# Point mutations in the second helix and adjoining strand of a minibinder to a cyclophilin-like domain

The target is the cyclophilin-like domain-containing protein from *Secundilactobacillus collinoides*, and the sequence shown may be one domain of it.

Target sequence: MRVKTELQTFDIKLIDNAVTAALQHQFPLDLTITARAGVEFYGKLSDALATTDATATSQIKSGALYYYPDWQALSFQLKDLDISPYTMIYLGELPVQLVTLLQETNRQDFIVNLS

Starting minibinder, 69 residues: MSLAAKIVEKLYEKKGIEATEKDVRHLIFAAKIGDLDFKIPVAYKGKEIELPAMTDEQAEKFLKKLEKI

Here is the predicted structure of the unmutated complex.
């Protein structure tokens, strides 16, 4: 998946499952991602992703992309968290350059194009 | 029945506040990840009010308070 900002393009390696396939069917997608609590940037999708047979986890890893079904959101995670009893679905790893950008920015919002 | 579902039931029963279980779950989730300023608008007597983020402990105390009304 390509993530295009105003200044840079990043590549995210998605795992191969039904959730990532459903996400790719929405491409090209403009998404506003918003900073929350210094732990993530998240962006709500217009349409829910099918999550049948997806493995959910409460153990969140810094530098990973997740789907949060309860909020219908993609989550760009910046800190290791235990979110029990809540769960998210792992989608892939974020490139270090994107993690660094999100950690160092003072911006509350980014518009990203996903393709 | 979950804590969030119990709170939703009592908010309606005691106050006429219309929240969803999804809303209350997300208020608790937001507090869990440190987003203490997070709020969700909910319907009250034809207008909107805001419910604040609350920890699990705050949510339990809130439920007990609602039950006493």
């Amino acid at each position: 998946m390509r993530v295009k900002t105003e200044l840079q393009t990043f590549d995210i390696k998605l795992i191969d499952n039904a959730v990532t396939a459903a996400l790719q069917h929405q491409f090209p997608l403009d998404l506003t991602i918003t900073a929350r609590a210094g732990v993530e940037f998240y962006g709500k999708l217009s349409d829910a992703l099918a999550t049948t047979d997806a493995t959910a986890t409460s153990q969140i890893k810094s530098g990973a992309l997740y789907y949060y079904p309860d909020w219908q959101a993609l989550s760009f995670q910046l800190k290791d968290l235990d979110i029990s009893p809540y769960t998210m679905i792992y989608l892939g790893e974020l490139p270090v350059q994107l993690v660094t950008l999100l950690q160092e920015t003072n911006r509350q919002d980014f518009i990203v194009n996903l393709s | 029945m979950s804590l969030a579902a119990k709170i939703v039931e009592k908010l309606y029963e005691k106050k006429g506040i219309e929240a969803t279980e999804k809303d209350v779950r997300h208020l608790i989730f937001a507090a869990k990840i440190g987003d203490l300023d997070f709020k969700i608008p909910v319907a009250y007597k034809g207008k909107e009010i805001e419910l604040p983020a609350m920890t699990d402990e705050q949510a339990e105390k809130f439920l007990k308070k609602l039950e006493k009304i």

Structures and effects alike are computed: each effect reflects how a structure prediction model scores the interface, and none has been confirmed by experiment.

## 1. I28L

The I28L variant should bind the target about as well as the parent, which at this point is the starting design. Residue 28 of the binder lies in its second helix, where the isoleucine rests against the target's Y86. Leucine keeps that contact. The two side chains are equally greasy and nearly equal in size, which probably explains why so little changes. The parent is retained, with I28 in place.

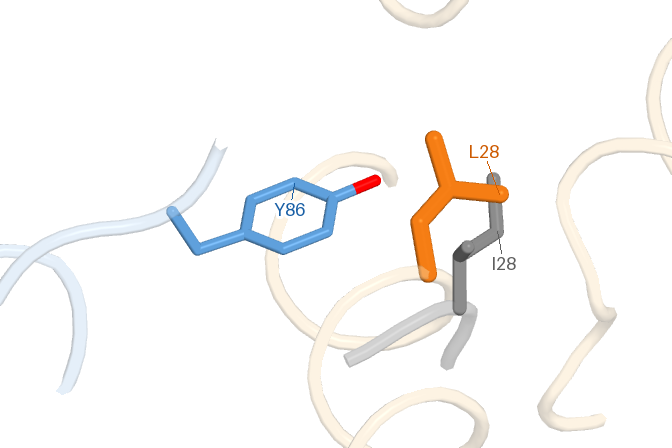
Close-up of I28L in the binder (old side chain gray, new one orange) beside Y86 of the target (blue). Each close-up shows one of several predicted models, with close polar atoms joined by dashes; some don't hold up in repeat predictions, and the text doesn't count them.

## 2. I28P

Should I28P be made, recognition of the target is predicted to deteriorate. The parent's isoleucine touches the target's Y86 from within the second helix; with proline, the model no longer settles on a reliable placement for this residue. Proline is a poor fit inside a helix, so the likeliest reason is a disturbed backbone rather than the loss of one greasy contact. The parent stays as it was.

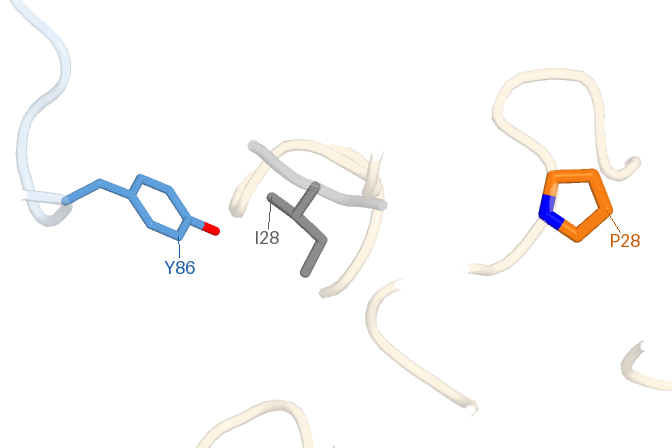
Close-up of I28P, laid onto the pose of the earlier design, with Y86 of the target.

## 3. I33V

If I33V were made, binding of this binder to the target would probably be greatly improved. Residue 33, further along the second helix, sits against R36 and V39 of the target both before and after the mutation. The one recorded gain is nearby, where the binder's H26 now also lies against the target's R36. Valine is slightly smaller than isoleucine and may fit this spot more comfortably, but the contacts do not account for so large an effect. I33V is carried forward into the new parent.

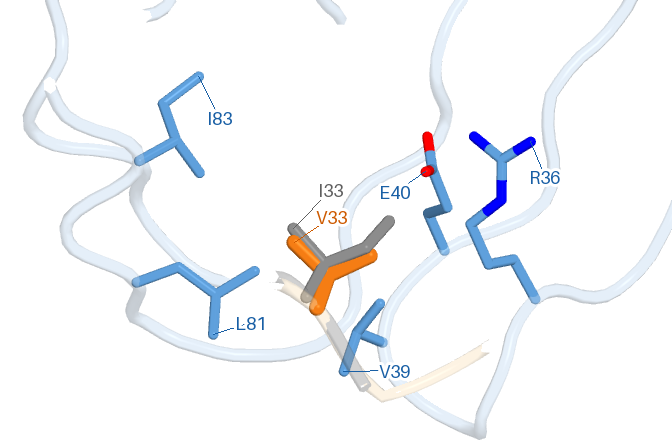
Close-up of I33V with R36, V39, E40, L81 and I83 of the target.

## 4. I28V and F29Y

Following I28V and F29Y, made together, the complex with the target is predicted to be more stable. Both residues are in the second helix. At position 28 the contact with the target's Y86 is marginal before and after. At position 29, phenylalanine sits among the target's Y68, I83, Y86 and M88; tyrosine keeps all four neighbours, adds contact with R36 and forms a hydrogen bond to E40. The added hydroxyl, which gives an aromatic ring a polar partner, is a plausible source of the gain, although the two mutations are not tested separately. Both enter the new parent.

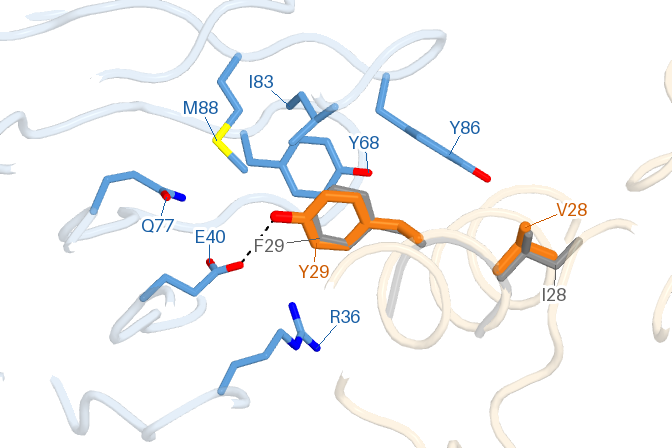
Close-up of I28V and F29Y with R36, E40, Y68, Q77, I83, Y86 and M88 of the target.

## 5. H26V

Model output for H26V: improved binding to the target. In the parent, H26 of the second helix hydrogen-bonds to the target's R36 and also touches Y68 and W71. Valine gives up R36 altogether, keeps Y68 and W71, and gains D70. Around it, the binder's K22 comes into contact with D70, R25 with Y86 and F38 with W71, while the backbone hydrogen bond from R25 to Y86 disappears. A compact greasy side chain probably suits the aromatic pair Y68 and W71 better than a polar ring does. H26V joins the new parent.

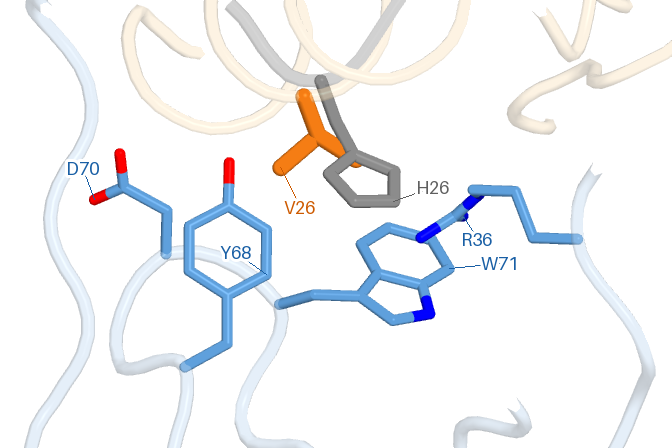
Close-up of H26V with R36, Y68, D70 and W71 of the target.

## 6. Y29R

Once Y29R is made, the binder is expected to grip the target far more loosely than the parent does. The parent's tyrosine touches R36, Y68, I83, Y86 and M88 of the target and hydrogen-bonds to E40. With arginine, the model cannot place the residue with any confidence. The mutation removes an aromatic ring from a largely greasy setting and brings a positive charge to a site that includes the target's own R36, a likely source of repulsion. The parent keeps Y29.

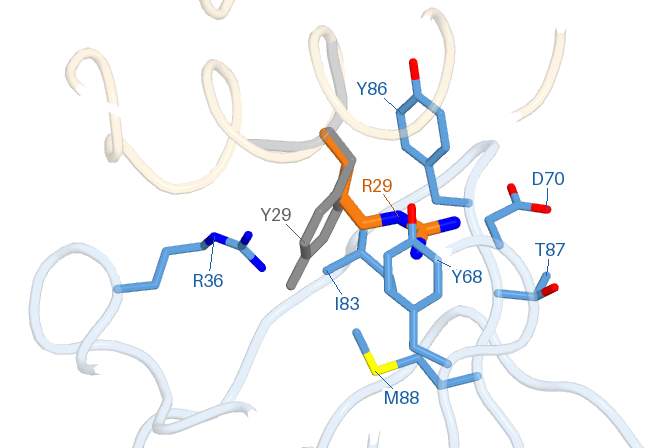
Close-up of Y29R, laid onto the pose of the earlier design, with R36, Y68, D70, I83, Y86, T87 and M88 of the target.

## 7. K32V

The K32V variant should bind the target far less tightly than the parent. K32, in the second helix, lies along the target's I83 and Y86, and its side chain hydrogen-bonds to the backbone of S84. Valine retains only a glancing touch on Y86. Two neighbours also lose ground: the binder's Y29 leaves R36, and its V33 leaves V39. Valine is too short to replace lysine's reach and has no polar group for the hydrogen bond, which probably underlies the loss. K32 remains in the parent.

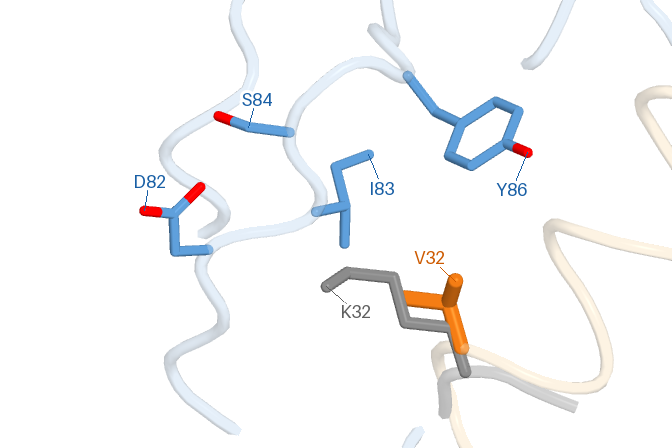
Close-up of K32V with D82, I83, S84 and Y86 of the target.

## 8. F38W

Should F38W be made, recognition of the target is predicted to deteriorate. F38 belongs to the loop after the second helix and rests against the target's W71. Tryptophan keeps that contact and even adds a hydrogen bond to Y42, yet the binder's V26 loses its contact with D70. The larger ring may crowd its surroundings, so that the new bond does not repay the disturbance. The parent keeps F38.

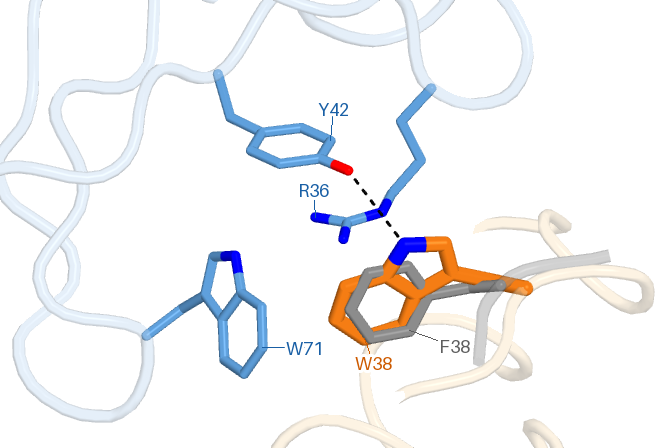
Close-up of F38W with R36, Y42 and W71 of the target.

## 9. K22V and K32L

If K22V and K32L were made together, binding of this binder to the target would probably be severely compromised. Both positions are in the second helix. At position 22, valine still touches the target's D70, as lysine did, but without a charge to set against the aspartate. At position 32, leucine holds on to I83 and Y86 but loses the hydrogen bond to the backbone of S84. The binder's V26 also loses Y68. The missing hydrogen bond is a likely contributor, since K32V lacks it too, but the share due to K22V cannot be separated. Neither mutation is adopted.

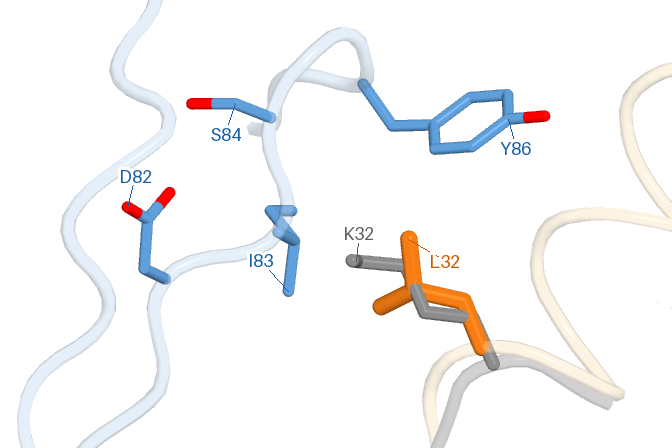
Close-up of K32L with D82, I83, S84 and Y86 of the target.

## 10. R25N

Following R25N, the complex with the target is predicted to be about equally stable. R25, in the second helix, forms a salt bridge with the target's D70 and lies against Y86. Asparagine trades the salt bridge for a hydrogen bond to D70 and keeps its contact with Y86. A polar partner for the aspartate therefore seems to be enough here, with or without a full charge. The parent is unchanged and retains R25.

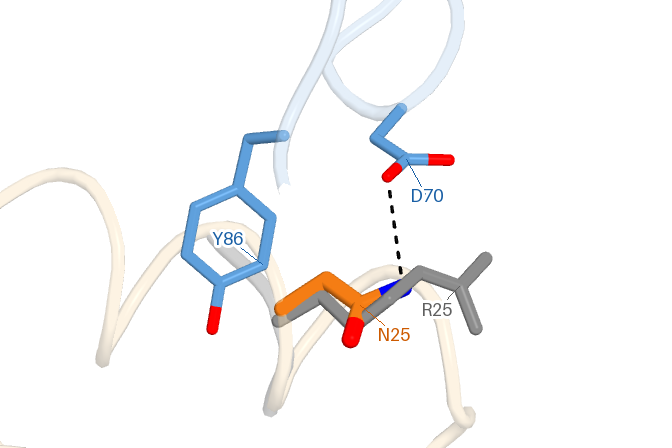
Close-up of R25N with D70 and Y86 of the target.

## 11. V26A

Model output for V26A: severely impaired binding to the target. The parent's V26, in the second helix, touches Y68, D70 and W71 of the target. Alanine reaches only W71, and the binder's Y29 loses its contact with R36. Alanine is probably just too small to fill the space that valine occupies. V26 stays in the parent.

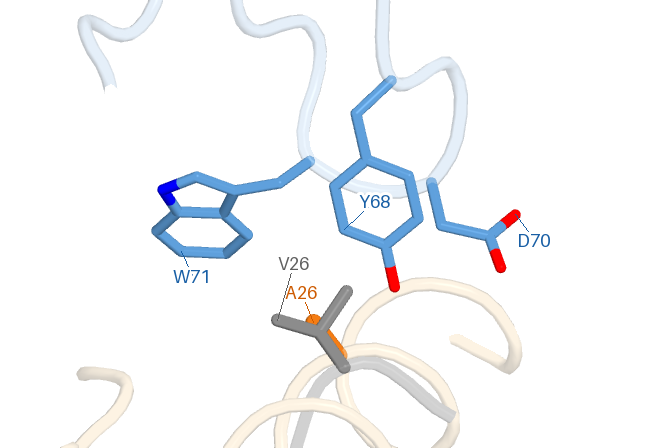
Close-up of V26A with Y68, D70 and W71 of the target.

## 12. I40F

Once I40F is made, the binder is expected to grip the target far more loosely than the parent does. I40 lies in the binder's first strand, against the target's W71, and phenylalanine touches the same residue. The contacts therefore do not explain the size of the loss. The bulkier, flat ring may fit poorly in the space that isoleucine fills, but this is only a guess. I40 is kept.

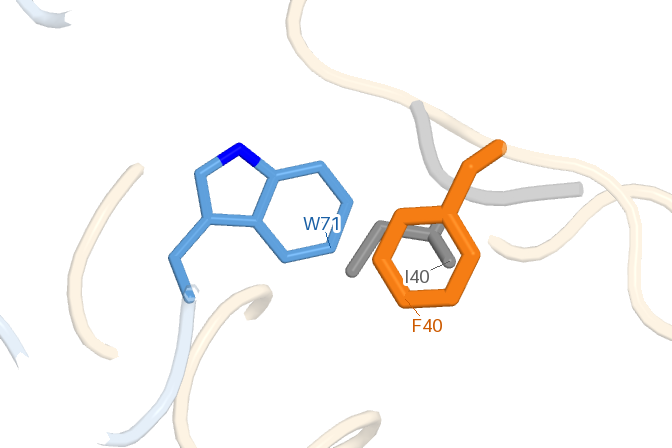
Close-up of I40F with W71 of the target.

## 13. D56I

The D56I variant should bind the target about as well as the parent. D56 is in the third helix, at the margin of the interface, and makes only slight contact with the target's Y86. Isoleucine makes no lasting contact at all. With so little at stake to begin with, even a swap from charged to greasy probably has little to act on. The parent keeps D56.

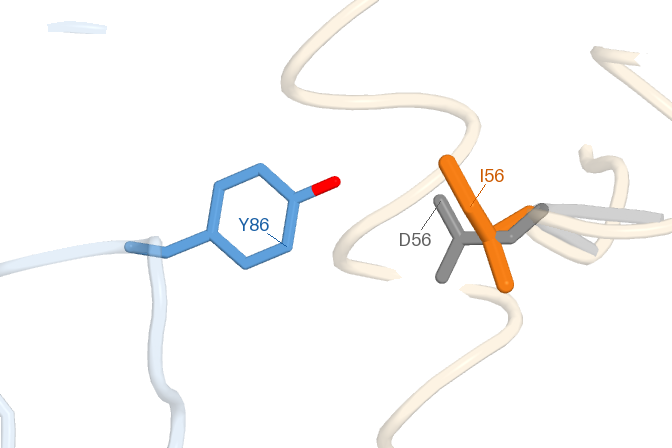
Close-up of D56I with Y86 of the target.

## 14. D35Y

Should D35Y be made, recognition of the target is predicted to deteriorate sharply. D35 sits in the loop after the second helix, where it forms a salt bridge with the target's R36. With tyrosine, the position of the side chain becomes uncertain in the model. The likely cost is the negative charge that answers the arginine, which tyrosine cannot supply. D35 remains.

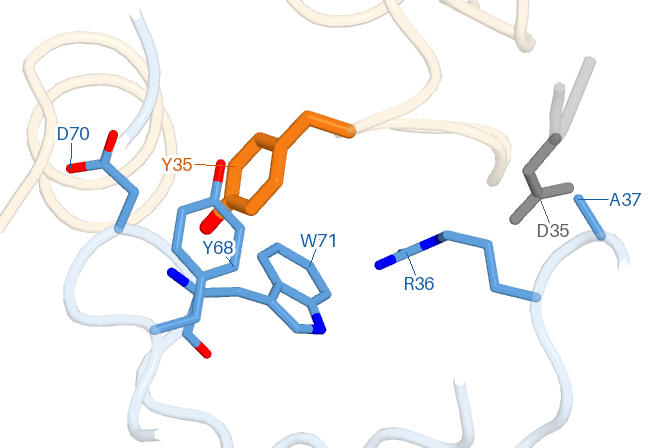
Close-up of D35Y, laid onto the pose of the earlier design, with R36, A37, Y68, D70 and W71 of the target.

## 15. V33A and I40R

If V33A and I40R were made together, binding of this binder to the target would probably be severely compromised. In the parent, V33 of the second helix touches R36 and V39 of the target, and I40 of the first strand touches W71. Neither replacement is placed reliably. Alanine offers less greasy surface and arginine puts a charge where a greasy side chain sat, so either could do harm; the pair does not show which matters more. Both parent residues are kept.

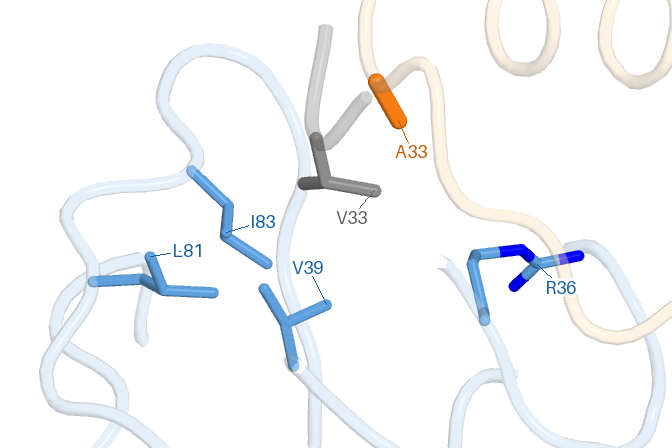
Close-up of V33A, laid onto the pose of the earlier design, with R36, V39, L81 and I83 of the target.

## 16. V26L and D35N

Following V26L and D35N, made together, the complex with the target is predicted to be far less stable. The parent's V26 touches Y68, D70 and W71, while D35 holds its salt bridge with R36. In the variant, the model is unsure where either new side chain goes. Asparagine lacks the charge needed for the salt bridge, and leucine may be too large for valine's place, but the two effects cannot be told apart. The parent stands.

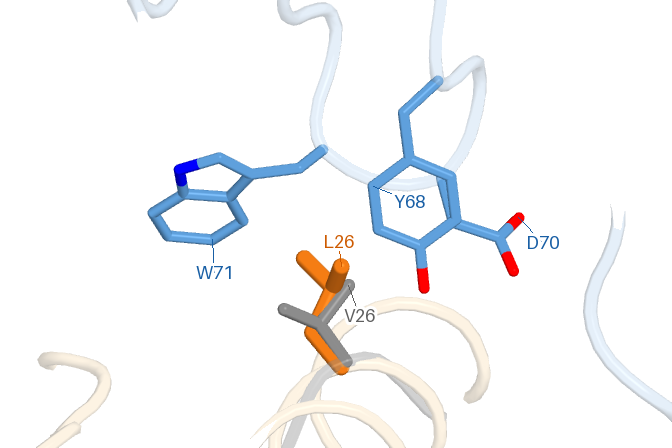
Close-up of V26L, laid onto the pose of the earlier design, with Y68, D70 and W71 of the target.

## 17. F38T and I40F

Model output for F38T and I40F: severely impaired binding to the target. In the parent, F38 and I40 both rest against the target's W71; in the variant, neither replacement has a dependable position. I40F is already predicted to be very damaging alone, so it may account for much of the loss. Threonine, smaller and without an aromatic ring, may add to it, but its own share is unknown. Neither mutation is adopted.

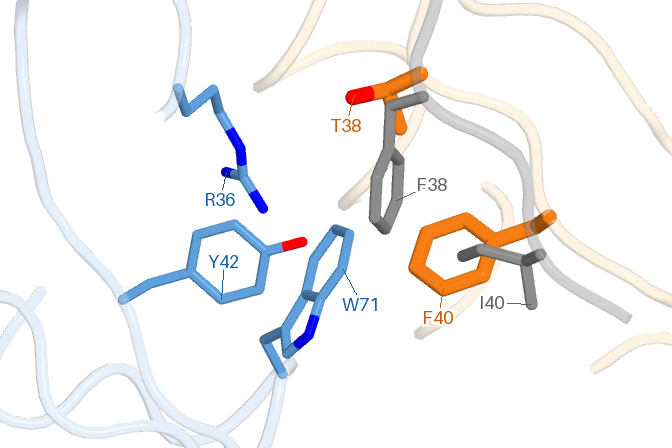
Close-up of F38T and I40F with R36, Y42 and W71 of the target.

## The final design

The best design overall is the parent that H26V produced. It differs from the starting design by H26V, I28V, F29Y and I33V, and is predicted to bind the target far better.

Final design: MSLAAKIVEKLYEKKGIEATEKDVRVLVYAAKVGDLDFKIPVAYKGKEIELPAMTDEQAEKFLKKLEKI

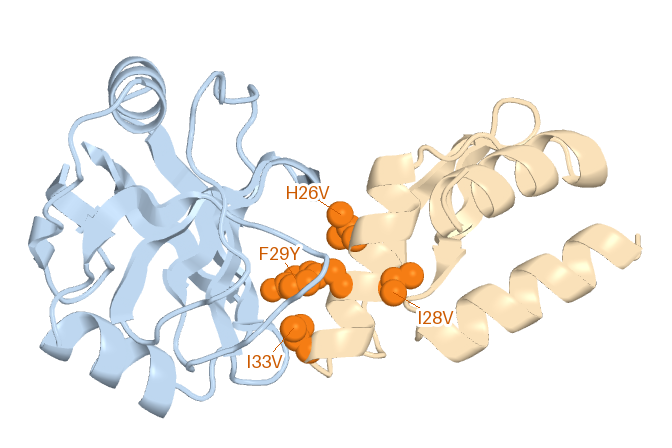
The whole final complex, with the target in pale blue, the binder in pale orange and the side chains that differ from the start as orange spheres.

## What this target wants from a binder

The predictions favor a second helix that sets greasy and aromatic side chains against the target's Y68, W71, I83, Y86 and M88, with polar groups placed to meet its charged residues.

Position 26 favors valine: histidine is predicted to be weaker and alanine far weaker, while leucine was tried only alongside D35N. Position 29 favors tyrosine, with its ring among greasy neighbours and its hydrogen bond to E40; its advantage over phenylalanine is less certain, because I28V came with it, but arginine is clearly disfavored. Position 33 favors valine over isoleucine, for reasons the contacts leave open. Position 32 calls for lysine, which combines length with a hydrogen bond to the backbone of S84; greasy replacements there are best avoided.

Around the target's charges, position 35 favors aspartate opposite R36, and position 25 needs a polar partner for D70, with arginine and asparagine predicted to serve equally well. Lysine at position 22 also touches D70, though its importance was never isolated.

Against W71, the predictions favor phenylalanine at position 38 over tryptophan, and isoleucine at position 40 over phenylalanine; a larger ring is no improvement at either. Position 28 is more tolerant, accepting isoleucine or leucine equally, but proline should be avoided. Position 56 matters little.